Side-chain swaps in a nanobody against UmuD

The target is the SOS mutagenesis protein UmuD from Halobacteriovoraceae, or possibly one domain of it: MNIIQVFKPKFNEQQKGLPLYCGELSCGLFGISDDFVESYLSLDELFMRNRESTFFVRASGDSMLPEIKNGDILIVDRSYKVLDQSIVAVFHNGNPLCKKFLQRENHILLRSLNKKYSDIQICDDDELQVFGVVIGVARDFRK

The starting binder is a 113-residue nanobody: EVQLVESGGGVVQPGGSLRLSCVASRISDSLSIMAWYRQTPGNQRDWLATILLEDITLYADSVKGRFTVSRDNAKNTVYLQMNSLRPEDTALYYCRDNEHEYWGQGTLVTVSS

Structure prediction before any mutation:
């Protein structure tokens, strides 16, 4: 899956966030009153533990289906240690990609979640640089 | 559509410096991933450097510490500062817009004694 855009998140420090309600949310047209608010939540606070290390990237292609779709915004944090099975944003010979990072005994594999795509084995003459770990996905259904 | 024009190539002695420029013909927010490559006759283009944001740059091992990529968004321009040049740096140098897969025409750098 290709990465076609990189963004720096903007933060609004005056924004309170959205209510987090206690208990189950019932179906139907019933409203939820402020009396049931447990706390307030911002997506920034939920996902972005380090503002300085967090980036948004736009994904393109279908090689990470079904989990990541064309046009998704990936939340990437550069402060996280890359582990086996991590979803990563990487530069492979200058090409910005999103792949699963697989550690093997004597080499690294980059795996697509879409089984139609073959693994990329990282050789000694390859340039591989990890940009960061993908910690989340945001998708806009409105198009 | 984006058209990329490289400039600043020339002939220098070993140990010398050059600064390459890459001007995009159109202002676009899509300049978020810009890269420099080089090519010698009979070989594929080699990646050298990528710039994402002013503070985030990536370099191939062969040029790390000698080359610096930078940008001026007001001028829609990406630069490659090349220091401590060696004869093996002789090549045709290209910039690339990774989002649109556009290439410039290249600028020739010759390092000879």
């Amino acid at each position: 899956m290709n990465i076609i855009q990189v963004f720096k998140p903007k933060f609004n420090e005056q924004q309170k966030g959205l209510p987090l309600y206690c208990g189950e949310l019932s179906c139907g047209l019933f409203g939820i009153s402020d009396d049931f608010v447990e706390s307030y939540l911002s997506l920034d606070e939920l996902f972005m533990r380090n503002r300085e290390s967090t980036f948004f990237v736009r994904a393109s292609g279908d090689s990470m289906l079904p989990e990541i779709k064309n046009g998704d915004i990936l939340i990437v944090d550069r402060s996280y240690k890359v582990l086996d099975q991590s979803i990563v944003a990487v530069f492979h010979n200058g090409n910005p990609l999103c792949k699963k990072f697989l550690q093997r005994e004597n080499h690294i594999l980059l795996r697509s979640l879409n089984k139609k795509y073959s693994d990329i084995q990282i050789c000694d003459d390859d340039e591989l640089q990890v940009f960061g770990v993908v910690i989340g996905v945001a998708r806009d259904f409105r198009k | 559509e984006v058209q990329l024009v490289e400039s600043g190539g020339g002939v220098v002695q070993p140990g010398g410096s050059l600064r390459l420029s890459c001007v995009a013909s159109r202002i676009s927010d899509s300049l978020s991933i810009m890269a420099w490559y080089r090519q010698t006759p009979g070989n594929q283009r080699d990646w050298l450097a990528t710039i994402l944001l002013e503070d985030i740059t990536l370099y191939a091992d062969s040029v790390k510490g000698r080359f610096t990529v930078s940008r001026d968004n007001a001028k829609n321009t990406v630069y490659l500062q090349m220091n401590s040049l060696r004869p093996e740096d002789t090549a045709l140098y290209y910039c690339r817009d990774n989002e649109h897969e556009y290439w410039g025409q290249g600028t020739l750098v010759t390092v000879s004694s």

The site joins the target's N-terminal strand, I3 to V6, to a strand-rich surface bearing F55, F91, P96, Q129 and F131, with loop residues N93, G94 and E127 alongside. The binder's CDR1 lies against the N-terminal strand, CDR2 covers the phenylalanines, and CDR3 reaches P96 and the same strand. Residues are numbered sequentially along each chain, not by an antibody scheme.

Nothing here is measured: the structures are predictions, and every binding outcome is inferred from them. Each design makes its swaps in the parent sequence, the best one so far, and is compared with it.

1. N98D likely binds more loosely than the parent sequence. In CDR3, N98 rests against target P96, whereas the aspartate only grazes G94 and P96. The two side chains are almost the same size, so the probable cost is a negative charge beside a proline ring and backbone that offer it little compensation.

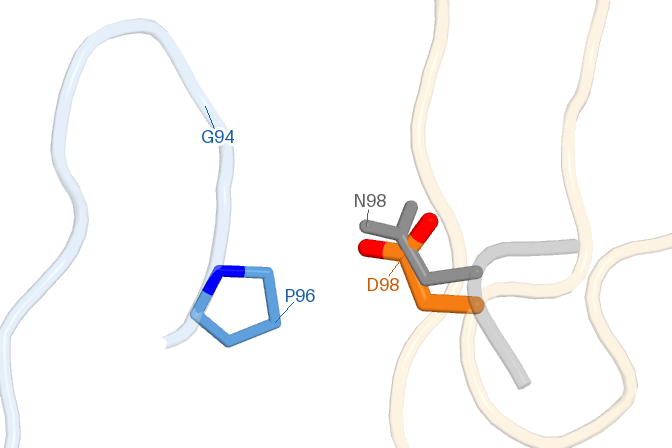
N98D beside target G94 and P96, with the old side chain in gray, the new one in orange and target residues in blue. The close-ups each come from a single predicted structure, whose polar contacts are dashed; the description keeps to bonds found in a majority of the models.

2. For I33T, predicted binding is much weaker than the parent's. I33 in CDR1 lies along target I3, I4, Q5 and V6, and with threonine the model finds no reliable placement for the binder. Threonine keeps the branched shape but is shorter and polar, which suggests that this strand needs a substantial hydrophobic partner.

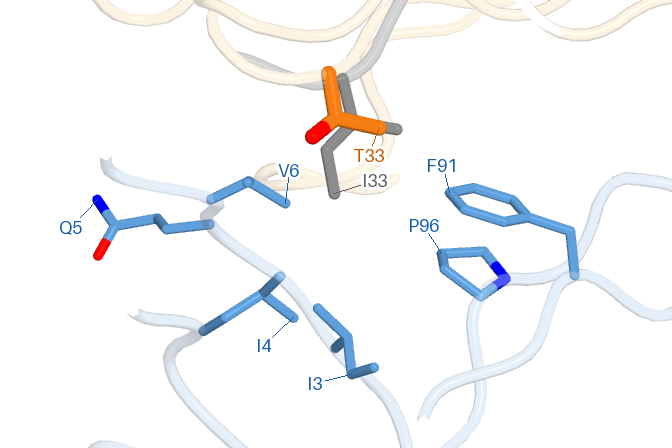
I33T with the target's I3 to V6 stretch, F91 and P96.

3. L58Q with R96K sends predicted affinity down. Glutamine in CDR2 still meets target F91 and Q129, lysine in CDR3 brushes target N95 as lightly as arginine does, and binder T50 picks up F91. The contacts hardly explain the loss. A polar amide may suit F91 less well than leucine, but the two swaps cannot be separated.

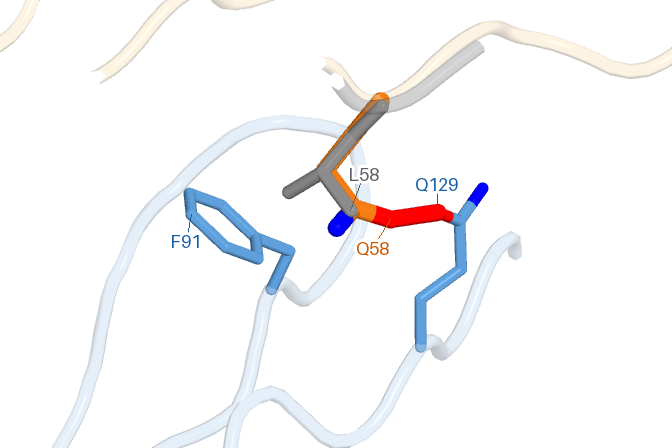
L58Q next to target F91 and Q129.

4. The L52Y variant looks like a far worse binder in the prediction. L52 in CDR2 sits against target F91 and F131, and the tyrosine version has no dependable bound structure. An aromatic ring might seem a natural partner for phenylalanines, but there is probably too little room here for so large and rigid a group.

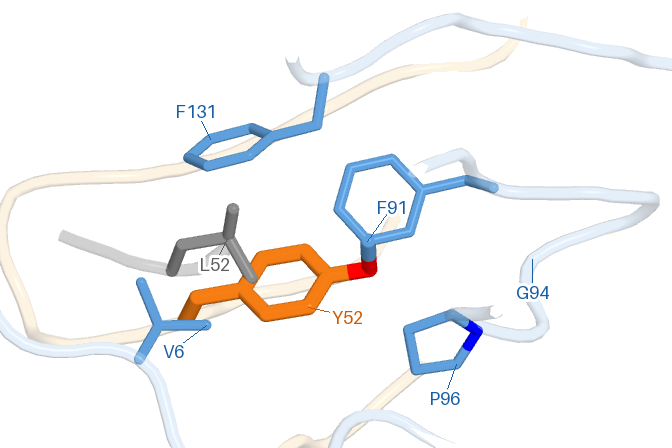
L52Y among target V6, F91, G94, P96 and F131.

5. For I56A, computed binding is lower. The isoleucine in CDR2 leans on target F55 and F131, while alanine keeps no lasting contact with the target. A lone methyl group apparently cannot reach the rings, so that hydrophobic packing is given up.

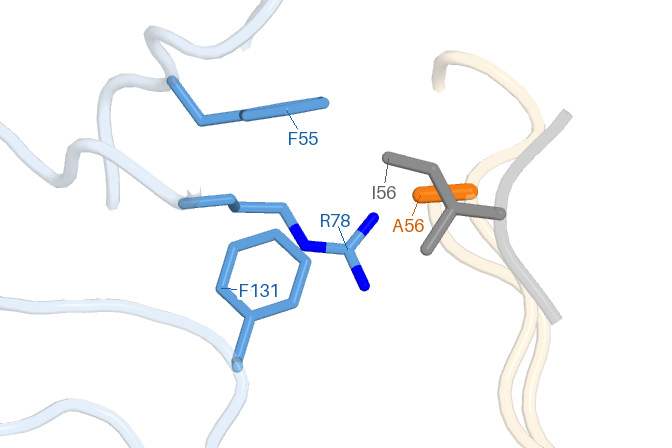
I56A near target F55, R78 and F131.

6. L52T is expected to lose affinity. Threonine touches target V6 but lets go of both F91 and F131. Binder T50 gains a contact with F91, and binder R96 a hydrogen bond to target N95, without making up the difference. A hydroxyl is probably a poor match for this nonpolar corner.

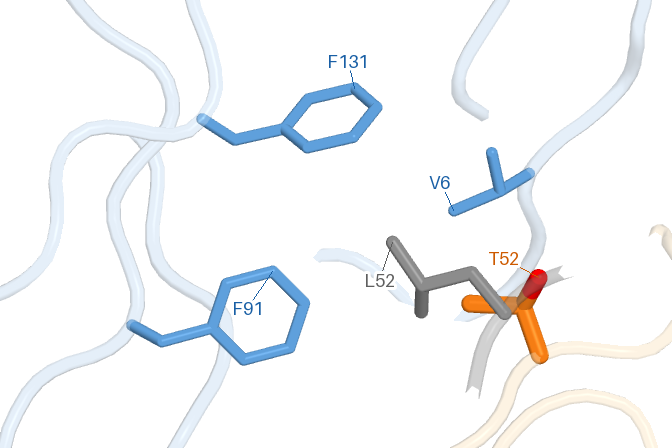
L52T with target V6, F91 and F131.

7. S32L with I56Y is likely a looser binder. In CDR1, leucine gives up the serine's hydrogen bond to the backbone of target V6 and finds no stable contact. Tyrosine at 56 keeps target F131 but trades F55 for R78. Binder L52 also gains target V6, while binder E99 loses target Q5. Either swap could be responsible.

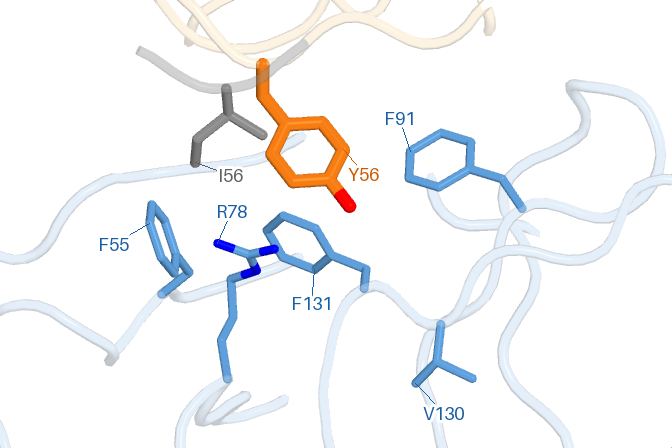
I56Y amid target F55, R78, F91, V130 and F131.

8. With L52V, modelled binding is stronger than the parent's. Valine keeps target F91 and F131 and adds V6, although binder I33 slips off target Q5. Valine has nearly the shape of threonine, so the contrast with design 6 suggests that this spot wants a side chain both compact and wholly nonpolar. L52V enters the parent sequence.

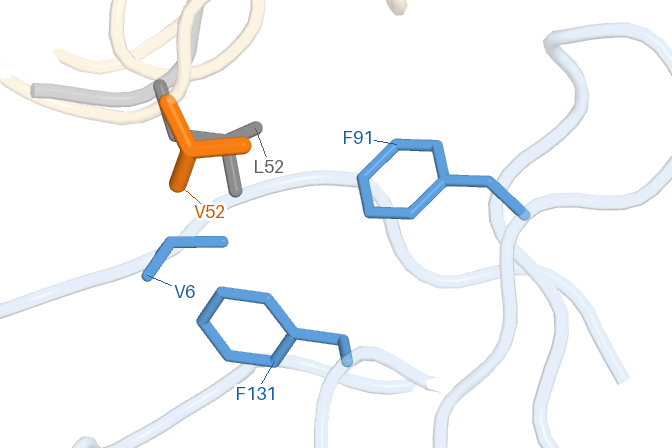
L52V against target V6, F91 and F131.

9. N98S leaves predicted affinity flat. In the current parent, N98 hydrogen-bonds to the backbone of target I3 and contacts P96. Serine instead bonds to the backbone of target I4 and rests against that residue. One set of contacts seems to replace another of similar worth, and the parent keeps its asparagine.

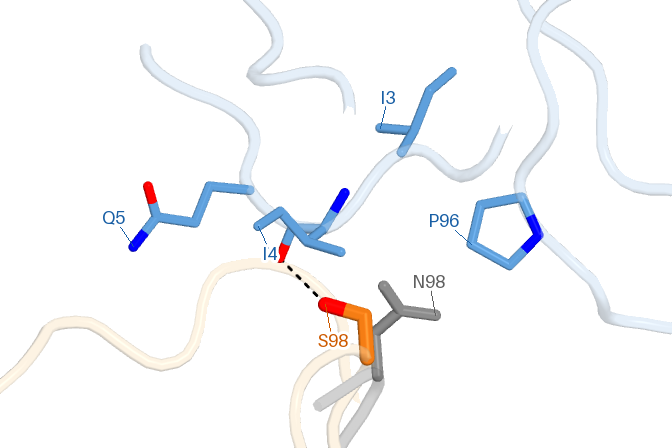
N98S beside target I3, I4, Q5 and P96.

10. E99S with E101N looks like a better binder in the model. E99 in CDR3 simply touches target I4, whereas serine hydrogen-bonds to its backbone. Position 101 makes no persistent contact as either residue. Binder Y37 gains a hydrogen bond to the target G94 backbone and binder R96 one to target N95, while binder N98 loses its bond to I3. The new bonds or the removal of two negative charges may help, but neither swap can be credited alone. Both join the parent sequence.

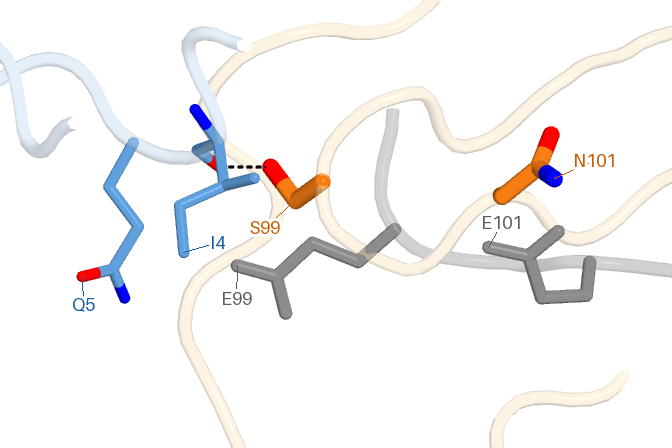
E99S and E101N, with target I4 and Q5.

11. For N98L, predicted binding is lower. N98 now hydrogen-bonds to the backbone of target G94; leucine cannot, though it keeps P96. Binder I33 loses P96 and binder Y37 its bond to G94, while binder D61 gains contact with target E127. Those shifts suggest that leucine's bulk unsettles its neighbours, so the missing amide need not be the cause.

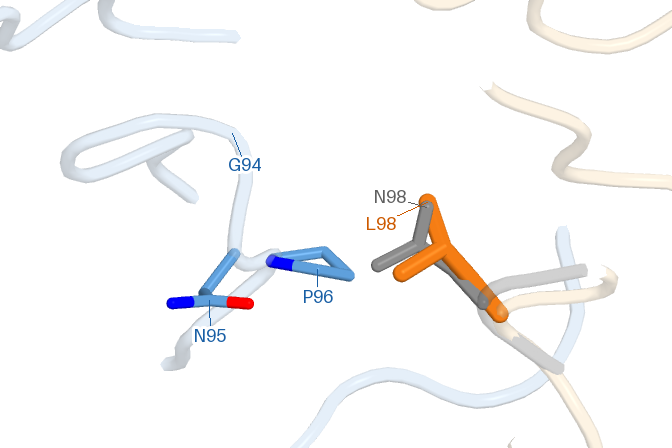
N98L alongside target G94, N95 and P96.

12. L58F is predicted to gain affinity. Leucine in this parent contacts only target F91, while phenylalanine spans F91, Q129 and F131. The broad ring plausibly covers more of the aromatic surface, enough to outweigh the loss of binder Y37's hydrogen bond to target G94. L58F is carried forward.

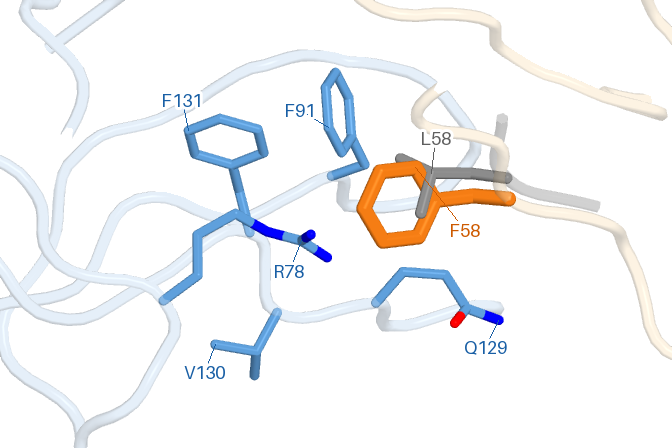
L58F with target R78, F91, Q129, V130 and F131.

13. F58V with N98V likely binds far more loosely. Valine at 58 keeps target F91 and Q129 but loses F131, and valine at 98 keeps target P96 without the bond to G94. Binder V52 also loses F131, binder I33 moves from F91 toward I3 and I4, and binder D61 replaces A60 against target E127. The hold on the aromatic patch seems to loosen, though this design alone cannot apportion the blame.

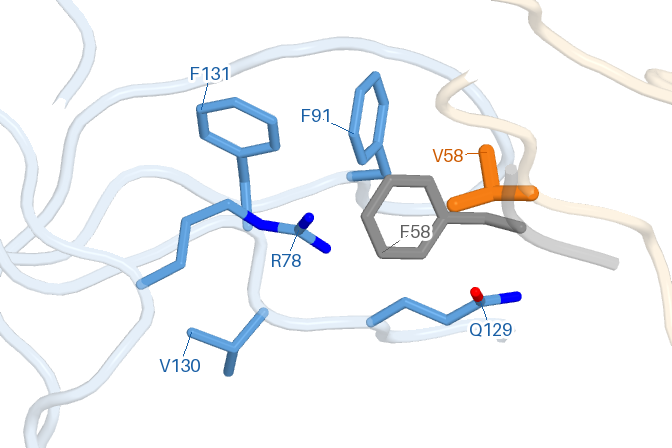
F58V with target R78, F91, Q129, V130 and F131.

14. With N98V alone, computed binding is on par with the parent's. Valine stays against target P96 and drops the G94 hydrogen bond at no evident cost, so that bond appears dispensable. This also points to F58V as the main source of the large loss in design 13. The parent sequence is unchanged.

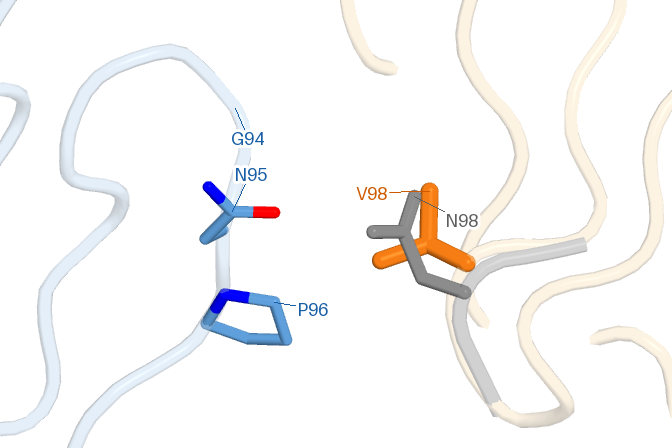
N98V next to target G94, N95 and P96.

15. S32I brings predicted affinity down. Serine both touches target V6 and hydrogen-bonds to its backbone; isoleucine only touches it. Leucine in design 7 loses the same bond. An exposed strand backbone offers polar partners, and a small hydroxyl probably serves it better than extra hydrocarbon.

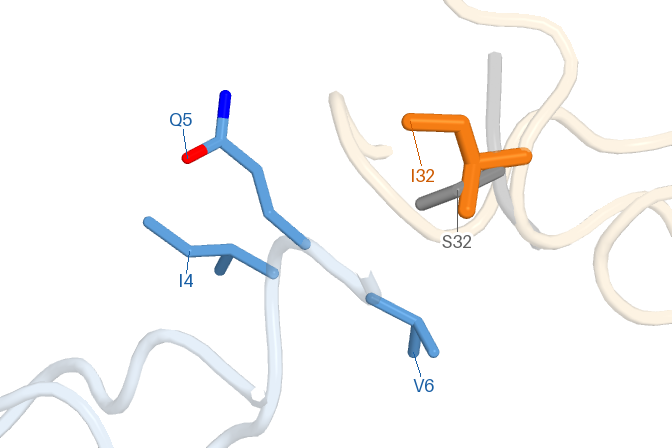
S32I beside target I4, Q5 and V6.

16. T50K looks like a much poorer binder in the prediction. T50 in CDR2 sits against target F91, and with lysine no convincing complex emerges. A long, charged side chain would presumably have to be buried near that ring, paying in both crowding and lost hydration.

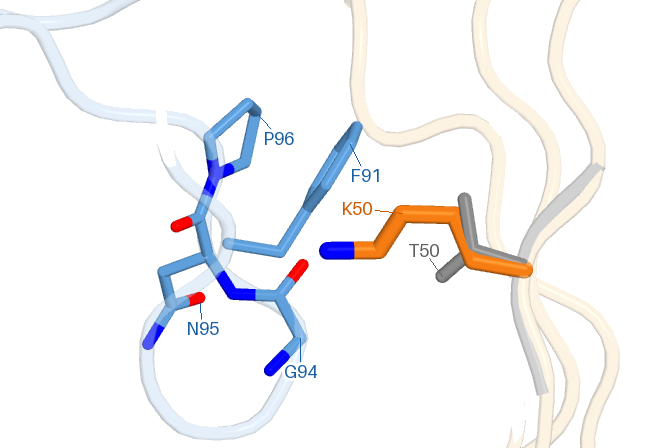
T50K laid onto the earlier design's pose, with target F91, G94, N95 and P96.

17. For V52M, modelled binding is much lower. Methionine touches the same target residues as valine, V6, F91 and F131, so the change shows elsewhere. Binder I33 leaves target F91 and P96 for I3, I4 and Q5, and binder A60 loses target E127. The longer side chain probably pushes the binder out of its seat, consistent with valine outperforming leucine and with the poor showing of tyrosine.

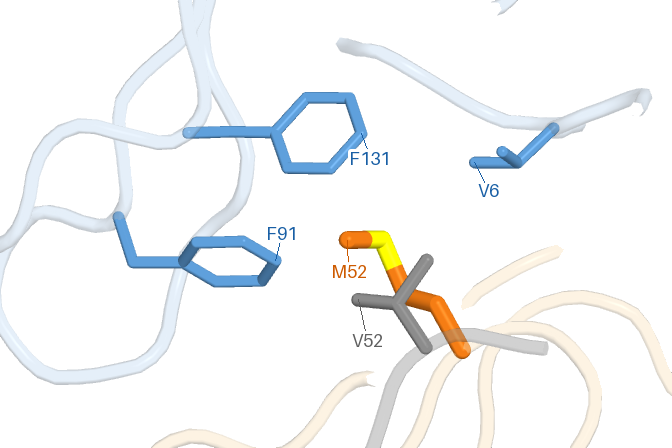
V52M among target V6, F91 and F131.

18. I33F is expected to lose affinity. Phenylalanine keeps the isoleucine's contacts with target V6, F91 and P96 and adds I3, I4 and Q5, while binder S32 also reaches Q5. The contacts alone do not account for the loss. The ring may be too bulky to settle comfortably, so touching more residues need not mean a better fit.

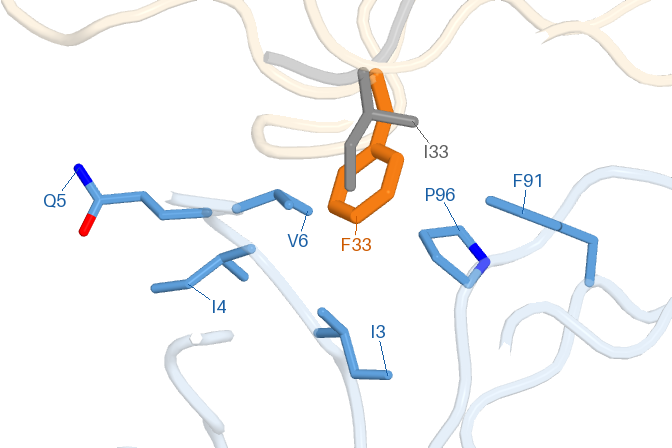
I33F with target I3 to V6, F91 and P96.

The best overall is design 12, which carries L52V, L58F, E99S and E101N. It is predicted to bind far better than the starting nanobody, and its interface is modelled with confidence.

Its sequence is: EVQLVESGGGVVQPGGSLRLSCVASRISDSLSIMAWYRQTPGNQRDWLATIVLEDITFYADSVKGRFTVSRDNAKNTVYLQMNSLRPEDTALYYCRDNSHNYWGQGTLVTVSS

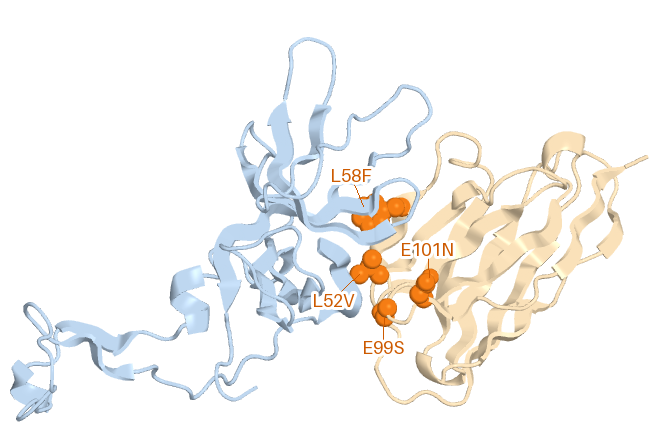
The whole final complex, with the target in pale blue, the binder in pale orange and the side chains that differ from the start as orange spheres.

The predictions favor a binder that covers the target's V6, F55, F91 and F131 with hydrophobic side chains of closely matched size. Binder position 52 does best with compact valine, and 58 with a broad phenylalanine across F91, Q129 and F131. Isoleucine suits 33, against V6, F91 and P96, and 56, against F55 and F131. Threonine at 50 fits beside F91.

Around that core, the models favor small polar residues facing the target's N-terminal strand: serine at binder 32 for the V6 backbone, and serine at 99 for the I4 backbone, the latter tested only together with asparagine at 101. Position 98 is more forgiving, accepting asparagine, serine or valine, though not aspartate or leucine. Binder W47, L53 and the backbone hydrogen bonds from Y59 and D61 to target Q129 and E127 also contribute contacts, but their importance is untested.

On these predictions, the things to avoid are extra bulk or a hydroxyl at 33 and 52, lysine at 50, shrinking 56 or 58, and replacing the serine at 32 with a larger hydrophobic residue.